What surface does the binder have to cover? It is a mostly helical face of a MerR family transcriptional regulator from Bacteroidota. Greasy side chains run along it, from V70, V71, L74 and L75 through V78, L81, V85, L88 and L92 to F95. Charged residues flank them: E66, D69, E84 and E96 are acidic, R73 and R91 basic. At one end a loop offers N62, I63 and N64. MerR-type regulators typically pair up through a long helix.

Target sequence: MSENQLITIEQICTNYGVPNSFIDSLREYELIEIITTSNVQCVHHDEVVHIEKMMRMYYDLNINMEGLDVVRRLLHQVETLQNEVNKLNNRLKNFEAI

What meets that surface? The binder is a three-helix miniprotein of 86 residues. Its helix 2 and helix 3 lie along the greasy stripe, while helix 1 and the loop after it sit near the target's N62–N64 loop.

Starting binder sequence: SEALDALGGDGGDALRRIIRALIPFFEFTREVLLDIFERYARAYRERREAGESDDDIRAASDDDHNELQEKYDWIEYMLTVLRGLL

Predicted complex (target, then binder):
């Protein structure tokens, strides 16, 4: 993991105006992965988009942490199902090719 | 329990709107699986008509057919659950 791809939790809280407790709750529900390096808590920069979306659902739509977890699980199931169906379709094409 | 806790809060209506928006994806995927079922059946018949034995055709295809059935059944279950939350 390249450290130049990491963003500190302090920077996220400052930039988005959210308390550390919000980030702590996301961590507790396993909605984000926290990386500790040199005693500083960070996330991979790819996580920032996900944090922003969860922040909007939580603060703007009043969806609680349980609801964020339900959404995450459903979206993961959608992605997994799409991939599995694509694999089945590809195997069918091989079966069709005789 | 988690779904009940999620839906019981102030954001329950917003969460239901998100769930409702996902239902068409599962419905569309079900239609894709039905198309794959039909193509599988047609390919099976074509191989049989070309002289391949049922044992050989099933050996090439039964695991995929069983997986296809499992995904179809899972989608039907998920649709029942999701519609029940709305």
């Amino acid at each position: 993991m390249s450290e130049n791809q990491l963003i500190t939790i302090e920077q996220i809280c400052t930039n988005y105006g959210v308390p550390n407790s919000f980030i702590d709750s996301l961590r507790e529900y396993e909605l984000i992965e926290i990386i500790t390096t040199s005693n500083v808590q960070c996330v991979h920069h790819d996580e920032v988009v996900h944090i922003e979306k969860m922040m909007r659902m939580y603060y703007d739509l009043n969806i609680n942490m349980e609801g964020l977890d339900v959404v995450r699980r459903l979206l993961h199931q959608v992605e997994t199902l799409q991939n599995e169906v694509n694999k089945l379709n590809n195997r069918l094409k091989n079966f069709e090719a005789i | 329990s988690e779904a009940l806790d999620a839906l019981g809060g102030d954001g329950g209506d917003a969460l239901r709107r998100i769930i409702r928006a996902l239902i068409p994806f599962f419905e569309f995927t079900r239609e894709v699986l039905l198309d794959i079922f039909e193509r599988y059946a047609r390919a099976y018949r074509e191989r049989r008509e070309a002289g391949e034995s049922d044992d050989d055709i099933r050996a090439a295809s039964d695991d995929d057919h069983n997986e296809l059935q499992e995904k179809y059944d899972w989608i039907e279950y998920m649709l029942t659950v999701l519609r029940g939350l709305l």

How are the designs judged? Everything here is computed, not measured: a structure prediction model supplies the poses, and its interface score, not a lab assay, settles each outcome. Each design is compared with the incumbent, the best one so far, and whether any of them really binds is unknown.

What happens when two small binder residues grow, with D10→Y in the first loop and S61→M on helix 3? In the incumbent, D10 rests against target N62 and S61 against target F95.

Result: This design ranks worse, so the incumbent stays. Y10 and M61 keep the same target neighbors, and binder L7 gains contacts with N64, G67 and V70, but E2 loses its contacts with E66 and D69. The added bulk may shift the helix 1 end, though the pair cannot show which swap matters.

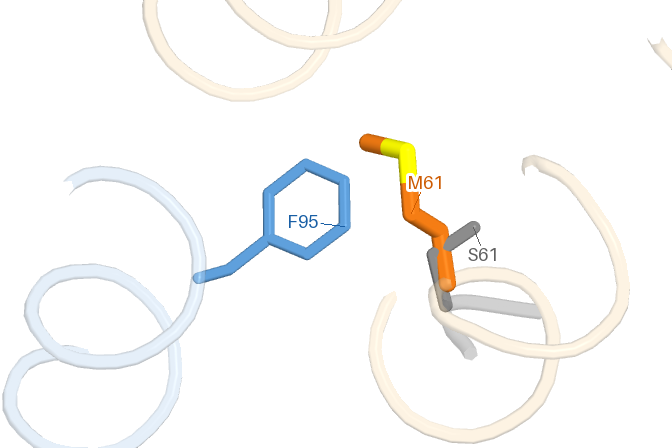
Close-up of S61→M beside target F95, with the old side chain in gray, the new one in orange and the target in blue. Each close-up shows one of several predicted models, with close polar atoms joined by dashes; only those that persist from model to model count as bonds in the text.

Does the binder need a greasy residue at position 15 on helix 2? The swap is L15→S. L15 only grazes target I63, G67 and V71.

Result: The calculation strongly disfavors it; the design ranks far worse and is dropped. S15 still skims I63 and G67 but no longer reaches V71, and E2 again loses E66 and D69. Such light contacts hardly explain so large a drop. Serine is small and polar, so the loss may lie partly in the binder's own packing.

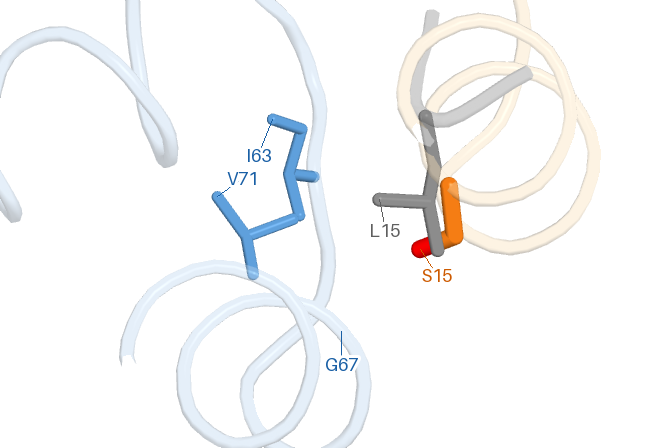
Close-up of L15→S near target I63, G67 and V71.

Does the length of the acid in the first loop matter? D10→E keeps the negative charge and adds reach. D10 sits against target N62.

Result: The design ranks about level with the incumbent, which is kept. E10 touches N62 only lightly. With the charge unchanged, this edge position seems tolerant of a longer side chain.

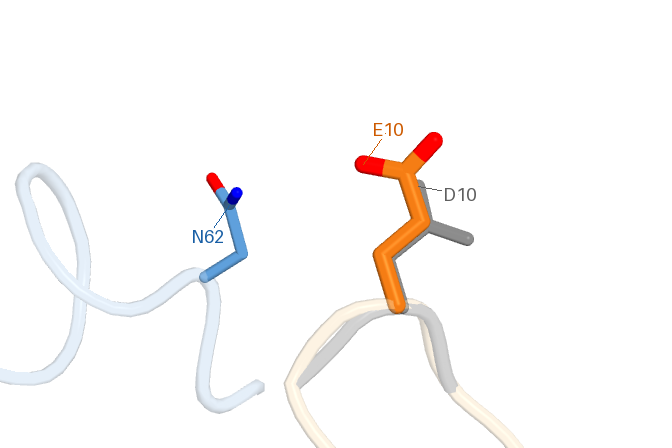
Close-up of D10→E near target N62.

Can the neighboring glycine carry a large aromatic ring? The swap is G11→W. In the incumbent, the backbone of G11 hydrogen-bonds with the backbone of target N62.

Result: It ranks worse, and G11 remains. W11 settles against nothing on the target, the backbone bond to N62 is gone, and E2 loses E66 and D69. A likely reason is size: there may be no room for a bulky side chain where the two backbones meet.

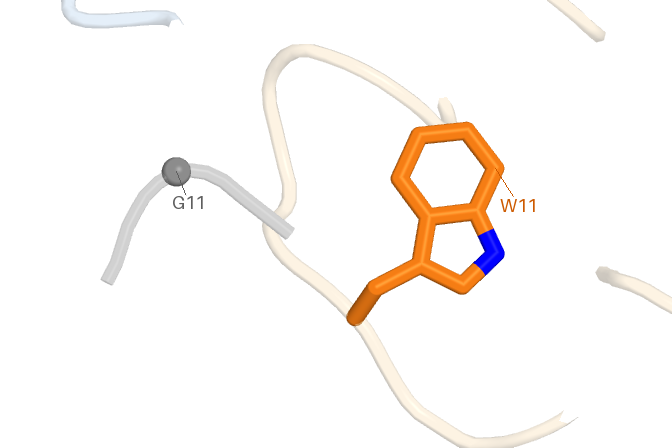
Close-up of G11→W, with the old binder laid onto the new pose and no target residue close enough to be drawn.

Would an aromatic ring make more of position 78 on helix 3? M78→Y replaces a residue that only brushes target L74 and Q77.

Result: The calculation sees little difference, and the incumbent holds. Y78 rests more firmly on Q77, while helix 2 neighbors shift: L22 reaches L75, F26 reaches Q77 and T29 reaches V85, but F25 lets go of Q82. Tyrosine's ring and hydroxyl suit a partly polar spot, yet the new contacts bring no predicted gain.

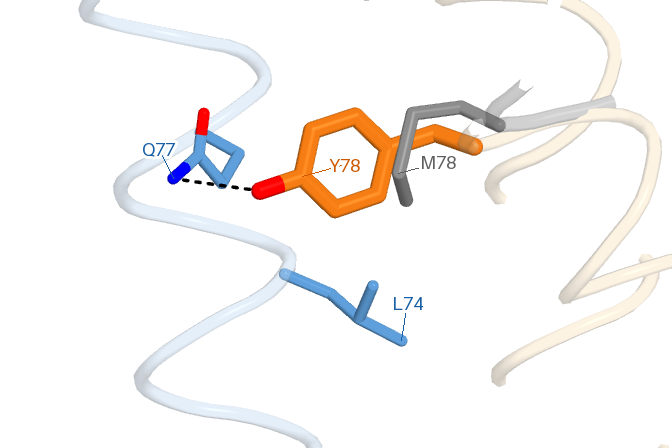
Close-up of M78→Y near target L74 and Q77.

What if the change at the loop glycine is as small as possible? Here G11→A comes together with S61→T on helix 3. G11 makes the backbone bond with target N62, and S61 lies against target F95.

Result: This design ranks far worse, and neither swap is kept. T61 still lies on F95, but A11 only grazes N62 and I63, without the backbone bond, and E2 loses E66 and D69. Even a methyl group may disturb the close backbone approach, although S61→T could share the blame.

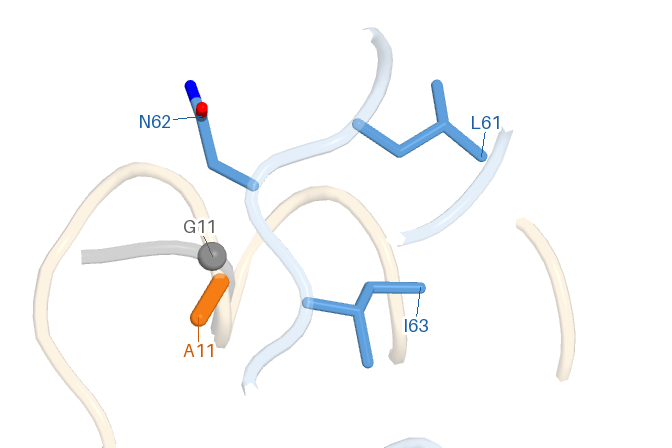
Close-up of G11→A near target L61, N62 and I63.

Can a greasy ring on helix 2 take on a hydroxyl? F25→Y is the swap; F25 lies across target V78, L81 and Q82.

Result: The outcome is about even, so the incumbent is unchanged. Y25 touches V78 and Q82 only lightly and loses L81, while binder T29 and V32 pick up V85. Tyrosine keeps the aromatic ring, which may be why the polar addition is tolerated.

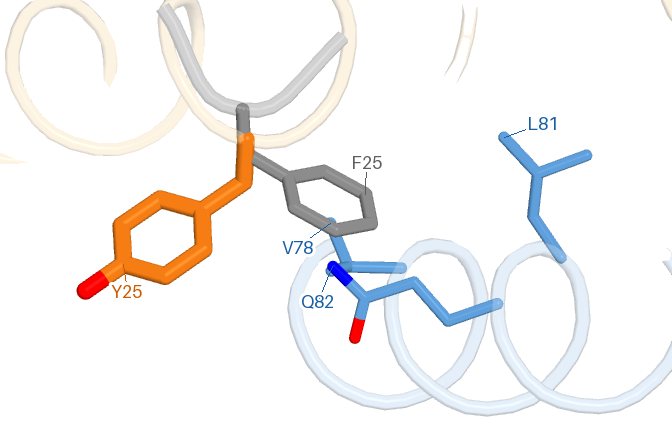
Close-up of F25→Y near target V78, L81 and Q82.

What if greasy bulk is reshaped at one helix 2 position and trimmed at another? L15→I joins L22→A. L15 skims target I63, G67 and V71; L22 presses on target L74.

Result: The calculation disfavors the pair, and both leucines stay. I15 sits more firmly on I63 and G67, and A22 still meets L74. Yet alanine offers much less greasy surface, a plausible cost at position 22. E2's contacts with E66 and D69 also vanish, and the two effects cannot be separated.

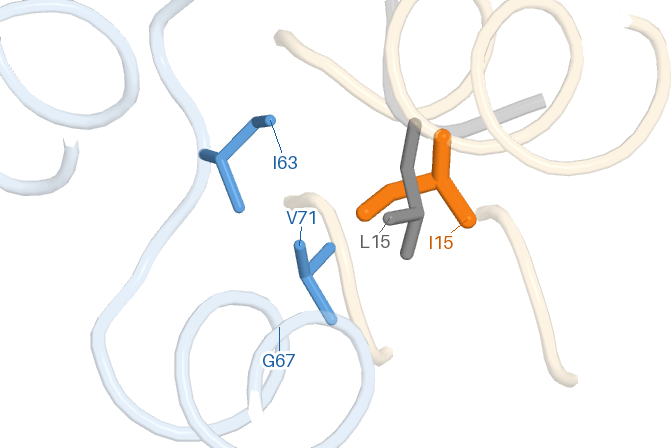
Close-up of L15→I near target I63, G67 and V71.

How much rests on I19, a helix 2 residue that only grazes target L74? The swap is I19→T, similar in shape but more polar.

Result: The design ranks far worse and is set aside. T19 has no lasting contact with the target, and E2 loses E66 and D69. The faint original contact does not account for a drop this size; a polar group may instead weaken greasy packing within the binder.

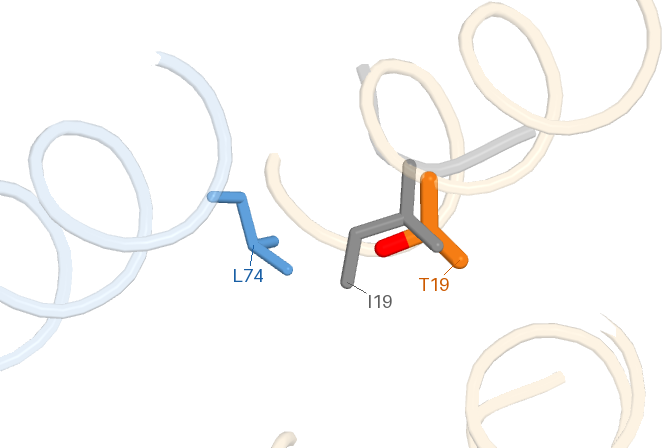
Close-up of I19→T near target L74.

Can the greasy middle of helix 2 be rebuilt with other greasy shapes? F26→W arrives with L33→I. F26 covers target V78 and L81, and L33 covers target V85.

Result: The design comes out roughly level, so the incumbent remains. W26 adds Q77 to its old neighbors, I33 stays on V85, and T29 gains a hydrogen bond to Q82. E2 loses E66 and D69 here too, so that loss does not by itself mark a poorer rank. Both positions stay greasy, which probably helps.

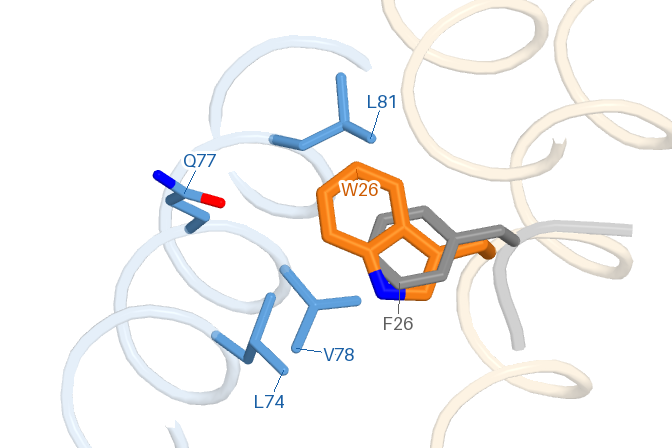
Close-up of F26→W near target L74, Q77, V78 and L81.

Would a larger greasy residue at position 60 on helix 3 grip better? A60→I enlarges a side chain that already touches target F95.

Result: Hardly any change in rank; A60 is retained. I60 also lies on F95, while D10 loses its contact with N62. There seems to be room for the extra bulk, but no predicted benefit from it.

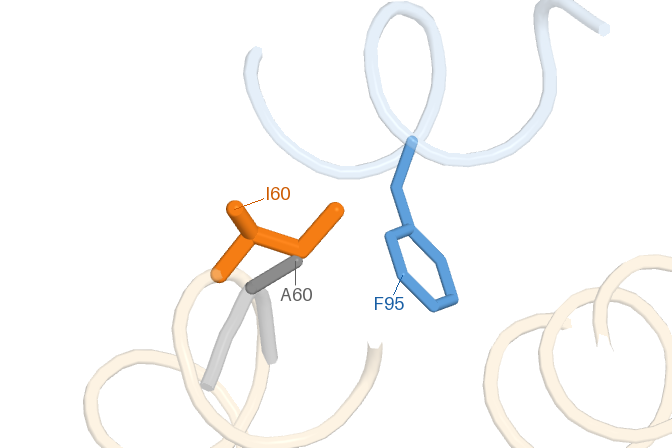
Close-up of A60→I beside target F95.

Does the positive charge at the end of helix 2 matter? R47→Q removes it. R47 lies against target F95 and I98.

Result: The design ranks about the same and does not displace the incumbent. Q47 keeps both neighbors and its side chain hydrogen-bonds to the backbone of F95, while D10 loses N62. The charge looks dispensable here, perhaps because an uncharged polar side chain can cover the same spot.

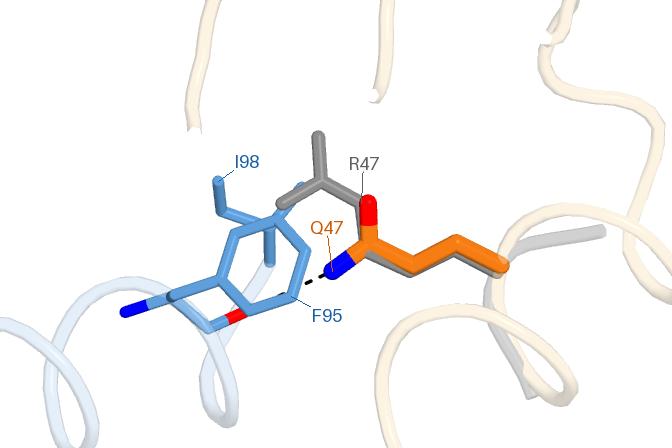
Close-up of R47→Q near target F95 and I98.

What follows from changing one greasy contact on each long helix? I36→M on helix 2 comes with W74→E on helix 3. I36 rests on target N89 and L92; W74 rests on target Q77 and L81.

Result: The calculation favors this design, and it becomes the incumbent, carrying M36 and E74 forward. M36 keeps N89 and L92 and adds L88, as a longer, flexible greasy side chain might. E74 merely grazes L81, so its contacts do not explain the gain, and the credit cannot be divided between the swaps.

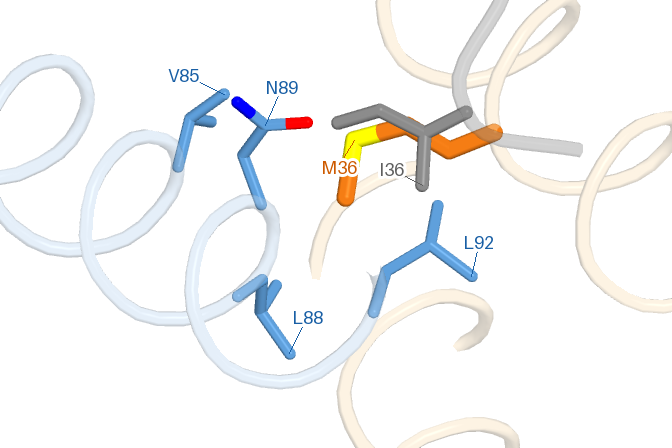
Close-up of I36→M near target V85, L88, N89 and L92.

Can the center of helix 2 accept polar groups? F26→Y adds a hydroxyl, and L33→E adds a negative charge. F26 covers target V78 and L81; L33 covers target V85.

Result: It ranks far worse, and the incumbent keeps F26 and L33. The model no longer places the binder with confidence, so there are no new contacts to read. A charge facing greasy V85 is a likely culprit, but F26→Y is not tested alone.

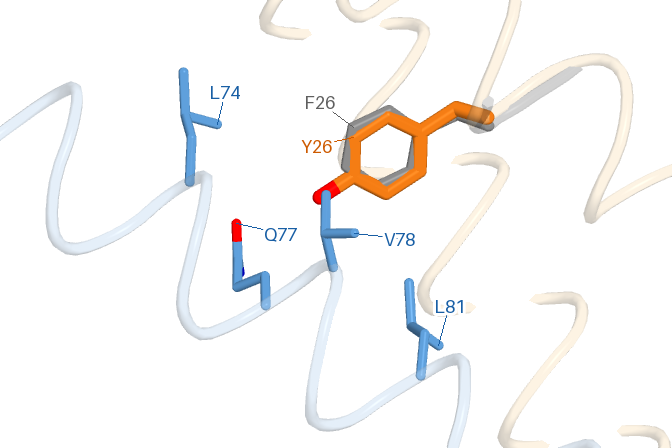
Close-up of F26→Y, with the variant laid onto the earlier design's pose, near target L74, Q77, V78 and L81.

Can a charged contact be traded for a greasy one? E67→L on helix 3 is joined by L33→I on helix 2. E67 touches target L88 and forms a salt bridge with target R91; L33 sits on target V85.

Result: The design lands about even with the incumbent, which stays. L67 keeps L88 but gives up the salt bridge, and I33 stays on V85. T29 gains V85 and a hydrogen bond to Q82, D64 gains L88, and F25 loses L81 and Q82. Greasy contact may make up for the lost charge pair.

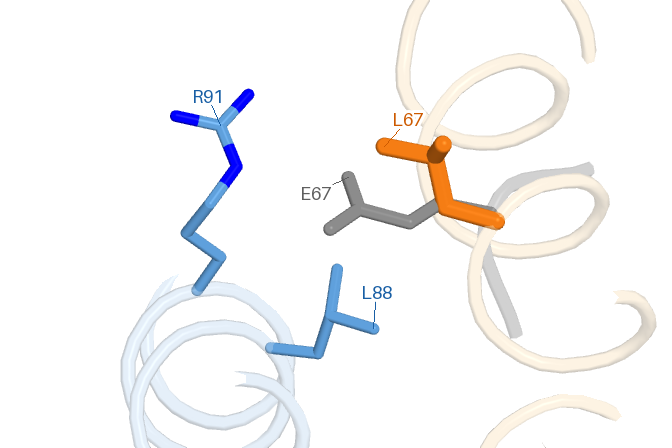
Close-up of E67→L near target L88 and R91.

What if a positive charge replaces a ring on helix 2? F25→K comes with I18→V. F25 spans target V78, L81 and Q82, and I18 meets target V71.

Result: This one ranks worse, so neither swap is adopted. V18 stays on V71, but K25 keeps only V78. L7 gains N64, E66 and G67 as E2 loses E66 and D69. A charged chain suits this greasy patch poorly, which may explain the result, though I18→V is not ruled out.

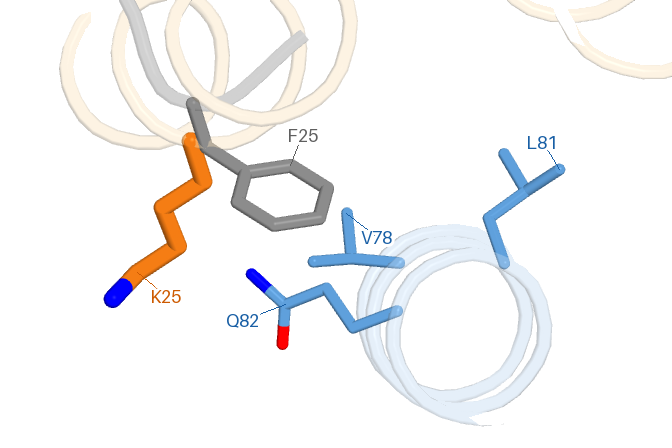
Close-up of F25→K near target V78, L81 and Q82.

Is any charge needed at position 10 in the first loop? D10→S removes it. In the current incumbent, D10 only skims target N62.

Result: The rank is essentially unchanged, and D10 stays. S10 skims N62 in the same way. So light a contact probably leaves little for the charge to contribute.

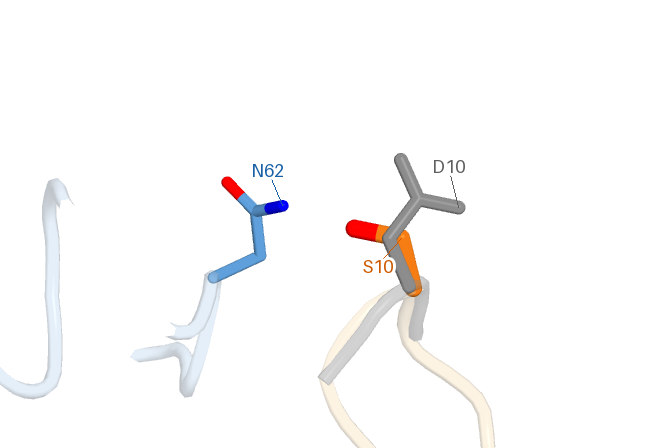
Close-up of D10→S near target N62.

Is there space for a ring at position 22 on helix 2? L22→F makes the swap; L22 presses on target L74.

Result: The design ranks better and replaces the incumbent, so F22 joins M36 and E74. F22 holds L74 and also reaches L75 and V78. L15 now settles on I63 and G67, and K71 touches L81. The larger aromatic side chain probably covers more of the greasy surface, and as a single swap it earns the credit itself.

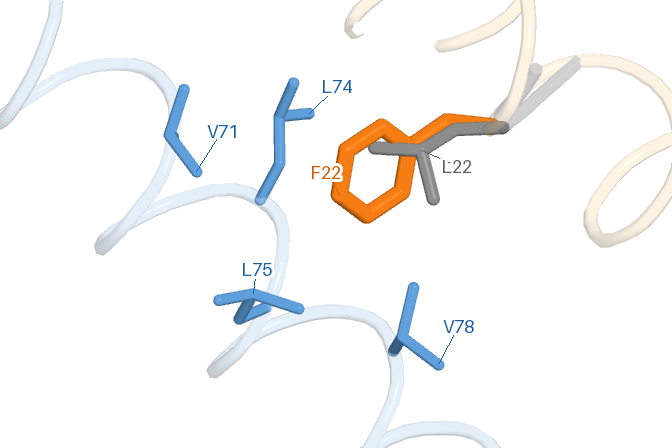
Close-up of L22→F near target V71, L74, L75 and V78.

Which design is the overall best? It is this last incumbent, which differs from the starting binder by L22→F, I36→M and W74→E and ranks better than it.

Final binder sequence: SEALDALGGDGGDALRRIIRAFIPFFEFTREVLLDMFERYARAYRERREAGESDDDIRAASDDDHNELQEKYDEIEYMLTVLRGLL

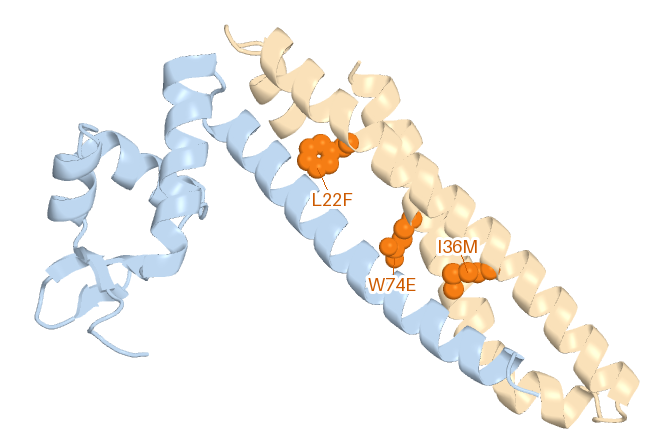
The whole final complex, with the target in pale blue, the binder in pale orange and the side chains that differ from the start as orange spheres.

What does this target want from a binder? The predictions favor a continuous greasy face on helix 2. Position 22 is the clearest case: phenylalanine, tested alone, ranks better than leucine, and alanine appears only in a pair that ranks worse. Position 25 tolerates phenylalanine or tyrosine, while lysine appears in a pair that ranks worse. Positions 26 and 33 accept other greasy shapes, but the pair that puts tyrosine and glutamate there falls far behind. Methionine at 36 looks promising, though it is tested only alongside W74→E.

Which quiet positions deserve care? L15 and I19 scarcely touch the target in the starting design, yet a single polar swap at either ranks far worse. G11 is best left as glycine: tryptophan alone ranks worse, alanine does so within a pair, and both lose the backbone bond to target N62.

Where is there freedom? Positions 10, 47, 60 and 78 each accept at least one single swap without a clear change in rank, and E67→L ranks level alongside L33→I. Position 61 is unresolved, since both of its swaps come in pairs that rank worse. The salt bridges from binder R39 to target E96 and from binder D64 to target R91 persist in the final model and suit those charges, but no swap tests them directly.

What is best avoided? The predictions speak against polar or charged groups in the greasy core of helix 2, and against any side chain at G11. They also caution against judging by contacts alone, because some added contacts bring no gain and some large losses occur where the target is hardly touched.